The target is a universal stress protein from Neptuniibacter.

Target sequence: MFKKVLVPIDLQDPAGAKRSLTTVAEYSSDDVELHLMSVLPGYQMPMVASYFPKEAVAKALSAMKQELKTLAGNILGDREFSVEVCEGKAHQAIVKHAGEIGADLIIIGAQKHGAVEKMMLGTVTAKVTERAKCSVLVLKS

Starting nanobody: QVQLVESGGGLVQVGGSLRLSCVVSGSSFRLHDIGWYRQAPGKRREMVADITYNGNTDYAGSVKGRFTISRDNAKKTSYLQMNNVKPEDTGVYYCRLDRAYDYWGQGTQVTVSS

Every structure here is modelled, and every effect on binding comes from a computed score of the interface, not from an experiment. Residues are numbered sequentially along each chain.

Our first step is A100I/D102T, two mutations in CDR3 of the binder. In the starting design, A100 makes light contact with K69 and G73 on a target helix and with F81 in a loop, while D102 only grazes K69. So we trade a tiny side chain for a greasy, branched one, and an acid for a neutral residue. In simulations of the complex with the target, the A100I/D102T variant is predicted to bind far less favorably than the working design. The model finds no reliable placement for either new residue, so we can't say which mutation does the damage. The starting design stays.

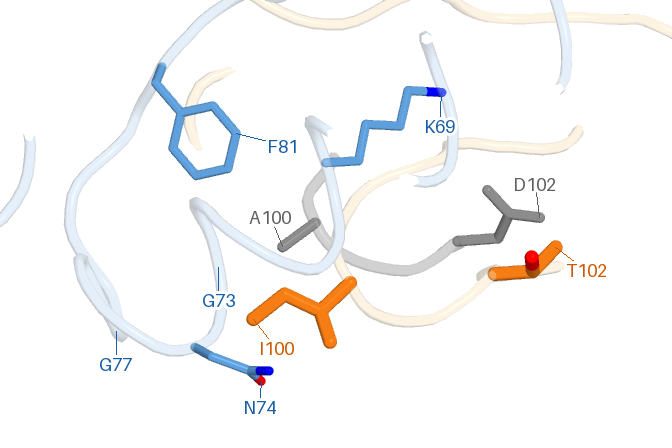
A100I and D102T, with the old side chains in gray, the new ones in orange and target residues K69, G73, N74, G77 and F81 in blue. The close-ups each come from a single predicted structure, whose polar contacts are dashed; the text follows the consensus of the predictions, so the two can differ.

The next step takes one of those mutations by itself: A100I, with D102 left alone. The alanine being replaced is the same one, lightly touching K69, G73 and F81. Judged against the working design, A100I is predicted to confer much diminished binding to the target. This mutation is costly on its own, then, although D102T may still have added to the earlier loss. Again the new side chain has no dependable position. Size is a plausible reason: isoleucine is much bulkier than alanine, and there may be little room here. We keep A100.

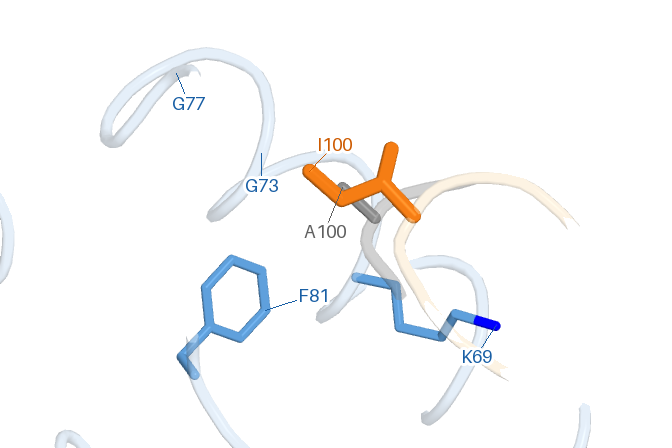
A100I alone, with target residues K69, G73, G77 and F81.

Now S27H/A100E. S27 sits in CDR1, where it hydrogen-bonds to E80 in a target loop; A100 we know. The pair brings in a ring at one end and a negative charge at the other. S27H/A100E leaves the predicted hold of the binder on the target, versus the working design, much looser. Neither residue is placed with confidence. A glutamate near K69 sounds attractive on paper, and the contacts don't tell us why the pair fails. Both mutations are dropped.

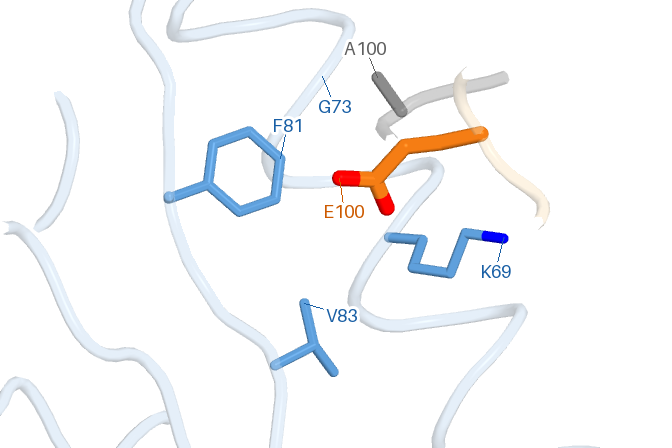
A100E laid onto the earlier design's pose, with target residues K69, G73, F81 and V83.

We move to CDR2 with Y53Q/N54T. Y53 packs against S82 on a strand and I101 on a helix, and hydrogen-bonds to H97. Its neighbor N54 lies lightly against E84, H97 and I101. Predicted binding of the binder after Y53Q/N54T is worse than that of the working design, a plain loss rather than a drastic one. The new contacts can't be read with confidence. Glutamine is polar but has no aromatic ring, which may weaken the packing Y53 provides, though N54T changes at the same time. Y53 and N54 remain.

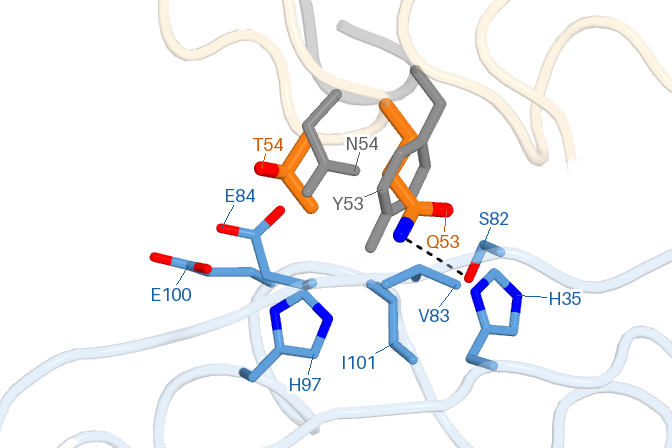
Y53Q and N54T, with target residues H35, S82, V83, E84, H97, E100 and I101.

N54T returns in the next step, this time with R99K. R99, in CDR3, packs on E80 and forms a salt bridge with it, and its backbone hydrogen-bonds to K69. In simulations of the complex with the target, the N54T/R99K variant is predicted to bind about as favorably as the working design. T54 still touches H97 and I101 lightly, and K99 keeps the salt bridge to E80. Nearby, S28 gives up its hydrogen bonds to E80 and packs on it instead, while H32 bonds to the backbone of F81 and Y53 to S82. Lysine carries the same positive charge as arginine, which probably helps it stand in. With no gain to bank, neither mutation is carried forward.

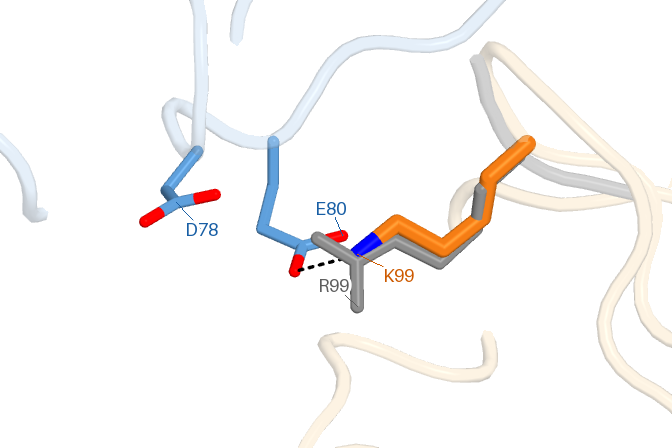
R99K, with target residues D78 and E80.

Back to CDR1 for S27N/S28D. Both serines work on E80: S27 by a hydrogen bond, S28 by one from its backbone and another from its side chain. Judged against the working design, S27N/S28D is predicted to confer much diminished binding to the target. No trustworthy contacts emerge for either residue. The likely trouble is charge, since S28D sets an acid where the binder meets the acidic E80, but S27N could contribute too. The serines stay.

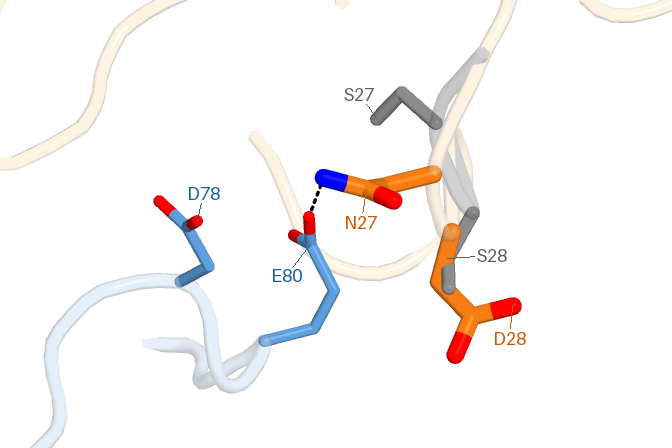
S27N and S28D, with target residues D78 and E80.

Next come three mutations at once: L31F/D33N/T52S. L31 packs on E33, E80 and F81; D33 makes a salt bridge with K65 on a helix; T52, in CDR2, has no steady contact with the target. L31F/D33N/T52S leaves the predicted hold of the binder on the target, versus the working design, much looser. The model is unsure where all three new side chains go. Asparagine is uncharged, so D33N can't keep the salt bridge to K65, and that may be part of the story. The step can't separate it from the other two. None is kept.

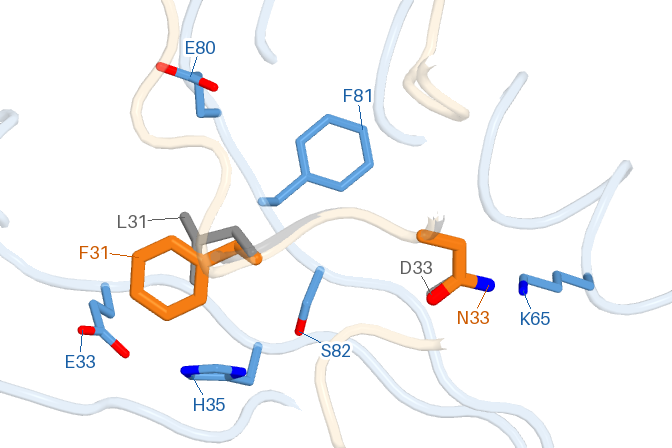
L31F and D33N laid onto the earlier design's pose, with target residues E33, H35, K65, E80, F81 and S82.

Another triple: L31M/Y53R/A100R. It touches the L31 packing, the Y53 contacts with S82, I101 and H97, and the small A100 beside K69, G73 and F81. Predicted binding of the binder after L31M/Y53R/A100R is far worse than that of the working design. No new side chain settles convincingly. As with glutamine, arginine at 53 removes the aromatic ring, which could hurt, but the other two mutations may be just as much to blame. All three are set aside.

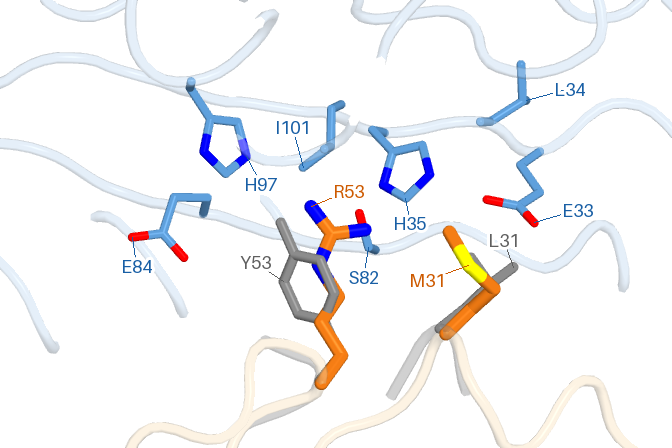
L31M and Y53R laid onto the earlier design's pose, with target residues E33, L34, H35, S82, E84, H97 and I101.

We stay in CDR2 with Y53W/N54R. One aromatic ring replaces another, and a positive charge replaces the neutral N54, which so far only brushes E84, H97 and I101. In simulations of the complex with the target, the Y53W/N54R variant is predicted to bind more favorably than the working design. W53 packs on H35 and S82 and hydrogen-bonds to the backbone of V83. R54 makes salt bridges with E84 and E100, packs on H97 and E100, and hydrogen-bonds to H97. An arginine facing two acids is a sensible match, though the step doesn't divide the gain between the two mutations. Both W53 and R54 join the working design.

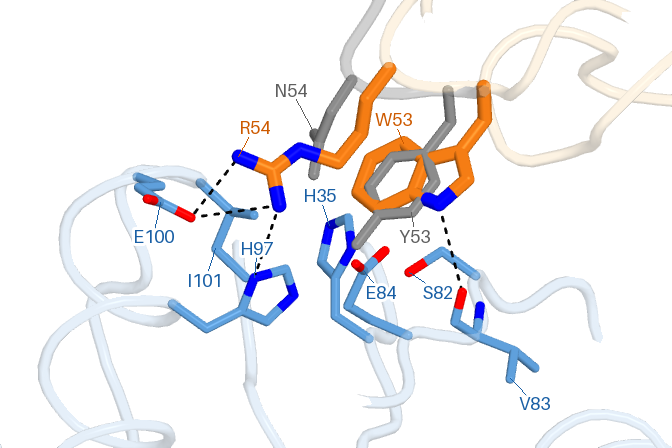
Y53W and N54R, with target residues H35, S82, V83, E84, H97, E100 and I101.

On that new background we try R30Y/D98E/A100E. R30, in CDR1, packs on E33 and forms a salt bridge with it; D98, in CDR3, pairs with K69; A100 is still the small residue nearby. Judged against the working design, R30Y/D98E/A100E is predicted to confer much diminished binding to the target. The poses of the new residues are too uncertain to interpret. Tyrosine has no positive charge to offer E33, a likely cost, but the three mutations can't be told apart. The working design is unchanged.

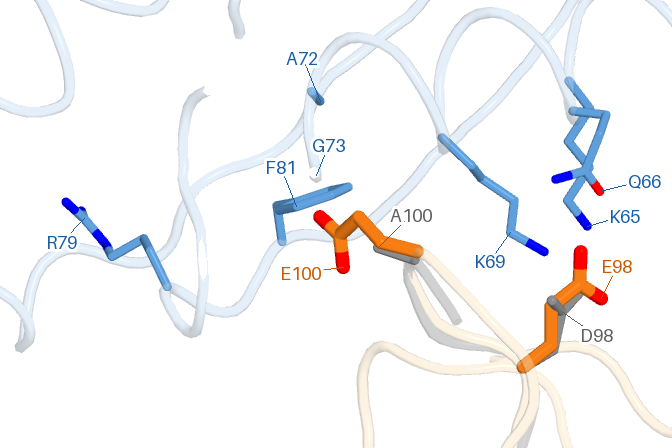
A100E and D98E laid onto the earlier design's pose, with target residues K65, Q66, K69, A72, G73, R79 and F81.

Position 30 comes up again, now by itself: R30K. The arginine's partner is E33, on a target strand. R30K leaves the predicted hold of the binder on the target, versus the working design, tighter. K30 packs on E33 and keeps the salt bridge, as a positively charged side chain should. W53 also picks up packing on I101. That is the only contact gained, and whether it accounts for the improvement is unclear. K30 is carried forward.

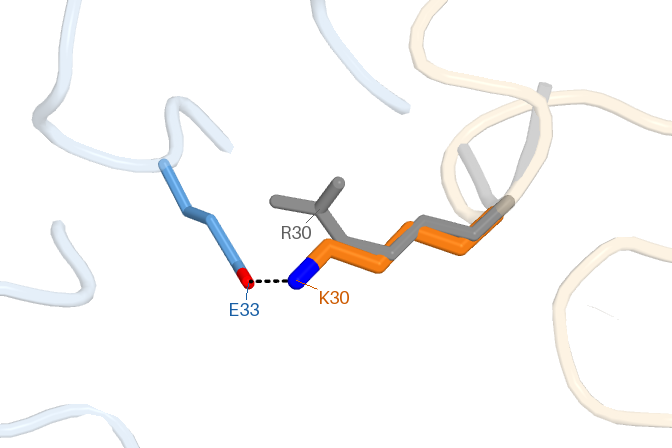
R30K, with target residue E33.

Return to CDR3 for A100V/Y101K. A100 has its light contacts with K69, G73 and F81; Y101 has no steady contact with the target. Predicted binding of the binder after A100V/Y101K is better than that of the working design. V100 packs on G73 and F81, while K101 still touches nothing steadily. R99 loses its backbone hydrogen bond to K69. Valine is smaller than the isoleucine tried earlier and may fit where that one doesn't, but Y101K could share the credit. Both V100 and K101 are kept.

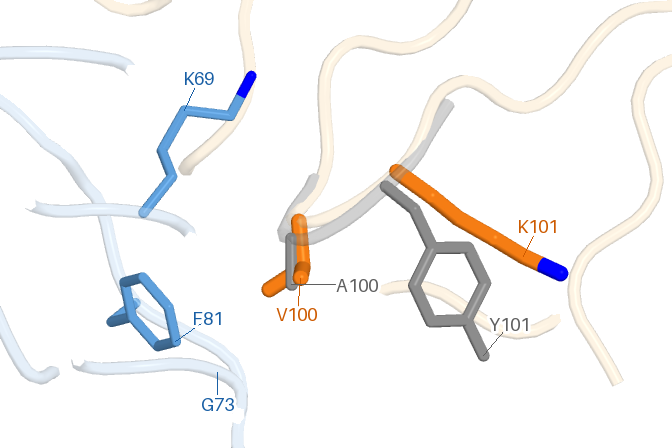
A100V and Y101K, with target residues K69, G73 and F81.

One mutation now, R99S. In the working design, R99 packs on E80, forms a salt bridge with it, and hydrogen-bonds to the backbone of D78. In simulations of the complex with the target, the R99S variant is predicted to bind far less favorably than the working design. S99 makes a backbone hydrogen bond to K69, but the contacts with E80 and D78 are gone. Serine is short and uncharged, so it can't replace the salt bridge, and here no other mutation confuses the picture. R99 stays.

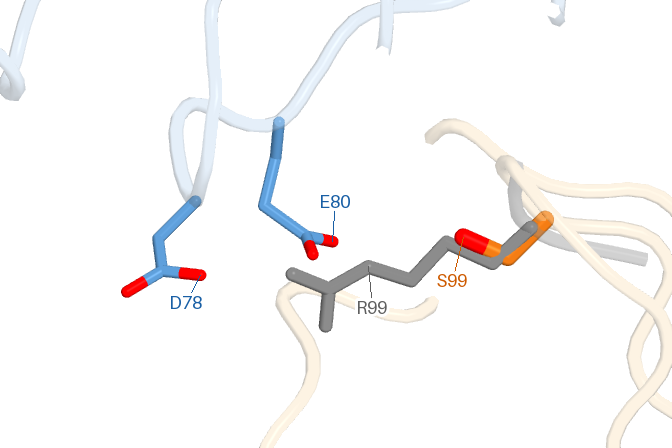
R99S, with target residues D78 and E80.

Then a triple, S28N/D98H/V100A. S28 hydrogen-bonds to E80 through both backbone and side chain, D98 has its salt bridge with K69, and V100 packs on G73 and F81. The last mutation restores the original alanine. Judged against the working design, S28N/D98H/V100A is predicted to confer improved binding to the target. N28 keeps only the backbone hydrogen bond, H98 merely grazes K69, and A100 is back to light contacts. W53 gains a hydrogen bond to E84 as R54 loses its salt bridge there. On balance, these contacts don't explain the gain. All three mutations go into the working design.

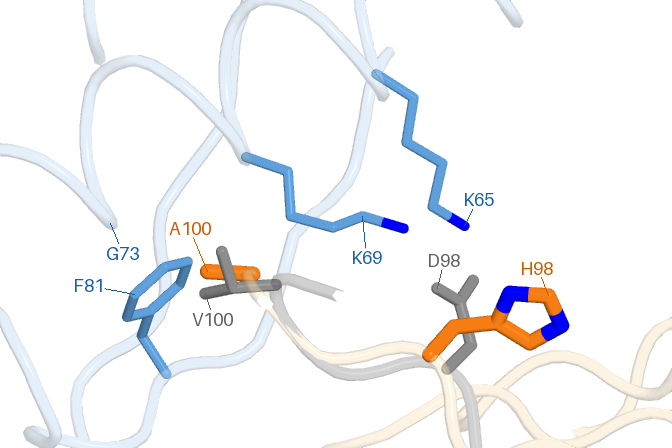
V100A and D98H, with target residues K65, K69, G73 and F81.

Next, S27H/L31V, in CDR1. S27 hydrogen-bonds to E80, and L31 now packs on E80, F81 and S82. S27H/L31V leaves the predicted hold of the binder on the target, versus the working design, much looser. Neither replacement has a pose we can trust. Valine is smaller than leucine and may fill the space less well, but S27H changes too, so that remains a guess. S27 and L31 are retained.

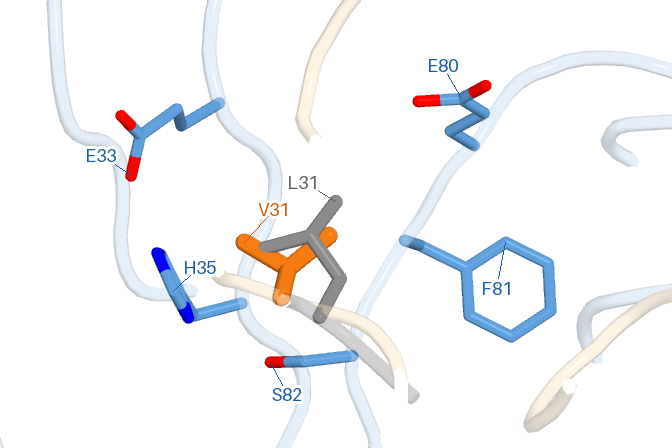
L31V, with target residues E33, H35, E80, F81 and S82.

That leaves the version with S28N, R30K, Y53W, N54R, D98H and Y101K as the overall best, predicted to bind far better than the starting nanobody.

Final sequence: QVQLVESGGGLVQVGGSLRLSCVVSGSNFKLHDIGWYRQAPGKRREMVADITWRGNTDYAGSVKGRFTISRDNAKKTSYLQMNNVKPEDTGVYYCRLHRAKDYWGQGTQVTVSS

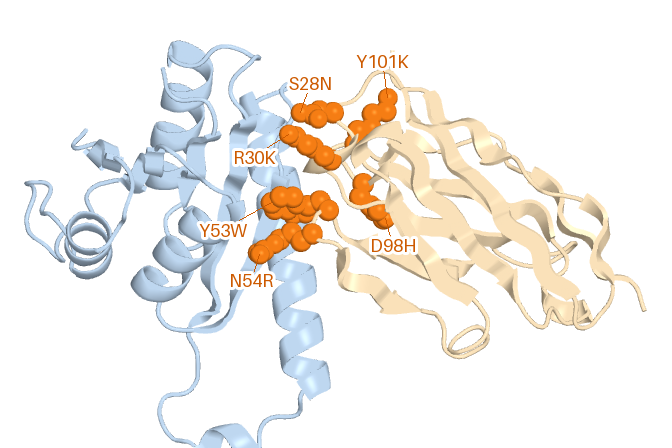
The whole final complex, with the target in pale blue, the binder in pale orange and the side chains that differ from the start as orange spheres.

So what does this target want from a binder? The predictions favor matching its charges. E80 is the busiest spot: S27, H32 and the backbone of N28 hydrogen-bond to it, and R99 adds a salt bridge. Position 99 needs a positive charge. Lysine holds its own there alongside N54T, while serine alone is predicted to be very costly. Position 30 also calls for a positive side chain facing E33, and lysine is the better choice in the one clean comparison. At 54, arginine reaches E100 and H97, and it arrives in a favorable pair with W53.

Position 53 favors an aromatic residue, with tryptophan packed among H35, S82, H97 and I101. Glutamine and arginine there both appear in losing combinations. L31 supplies greasy packing around E80 and F81, and phenylalanine, methionine and valine all lose in mixed company, so leucine is the cautious choice. D33 is worth keeping for its salt bridge with K65, though its loss is never tested alone.

Position 100 favors a small side chain. Isoleucine is harmful by itself, valine is acceptable alongside Y101K, and glutamate and arginine appear only in failing combinations. At 98, the salt bridge to K69 looks dispensable, since histidine comes in with a favorable trio. Above all, the predictions advise against removing the positive charge at 99 or crowding position 100, and they counsel caution about placing an acid beside E80.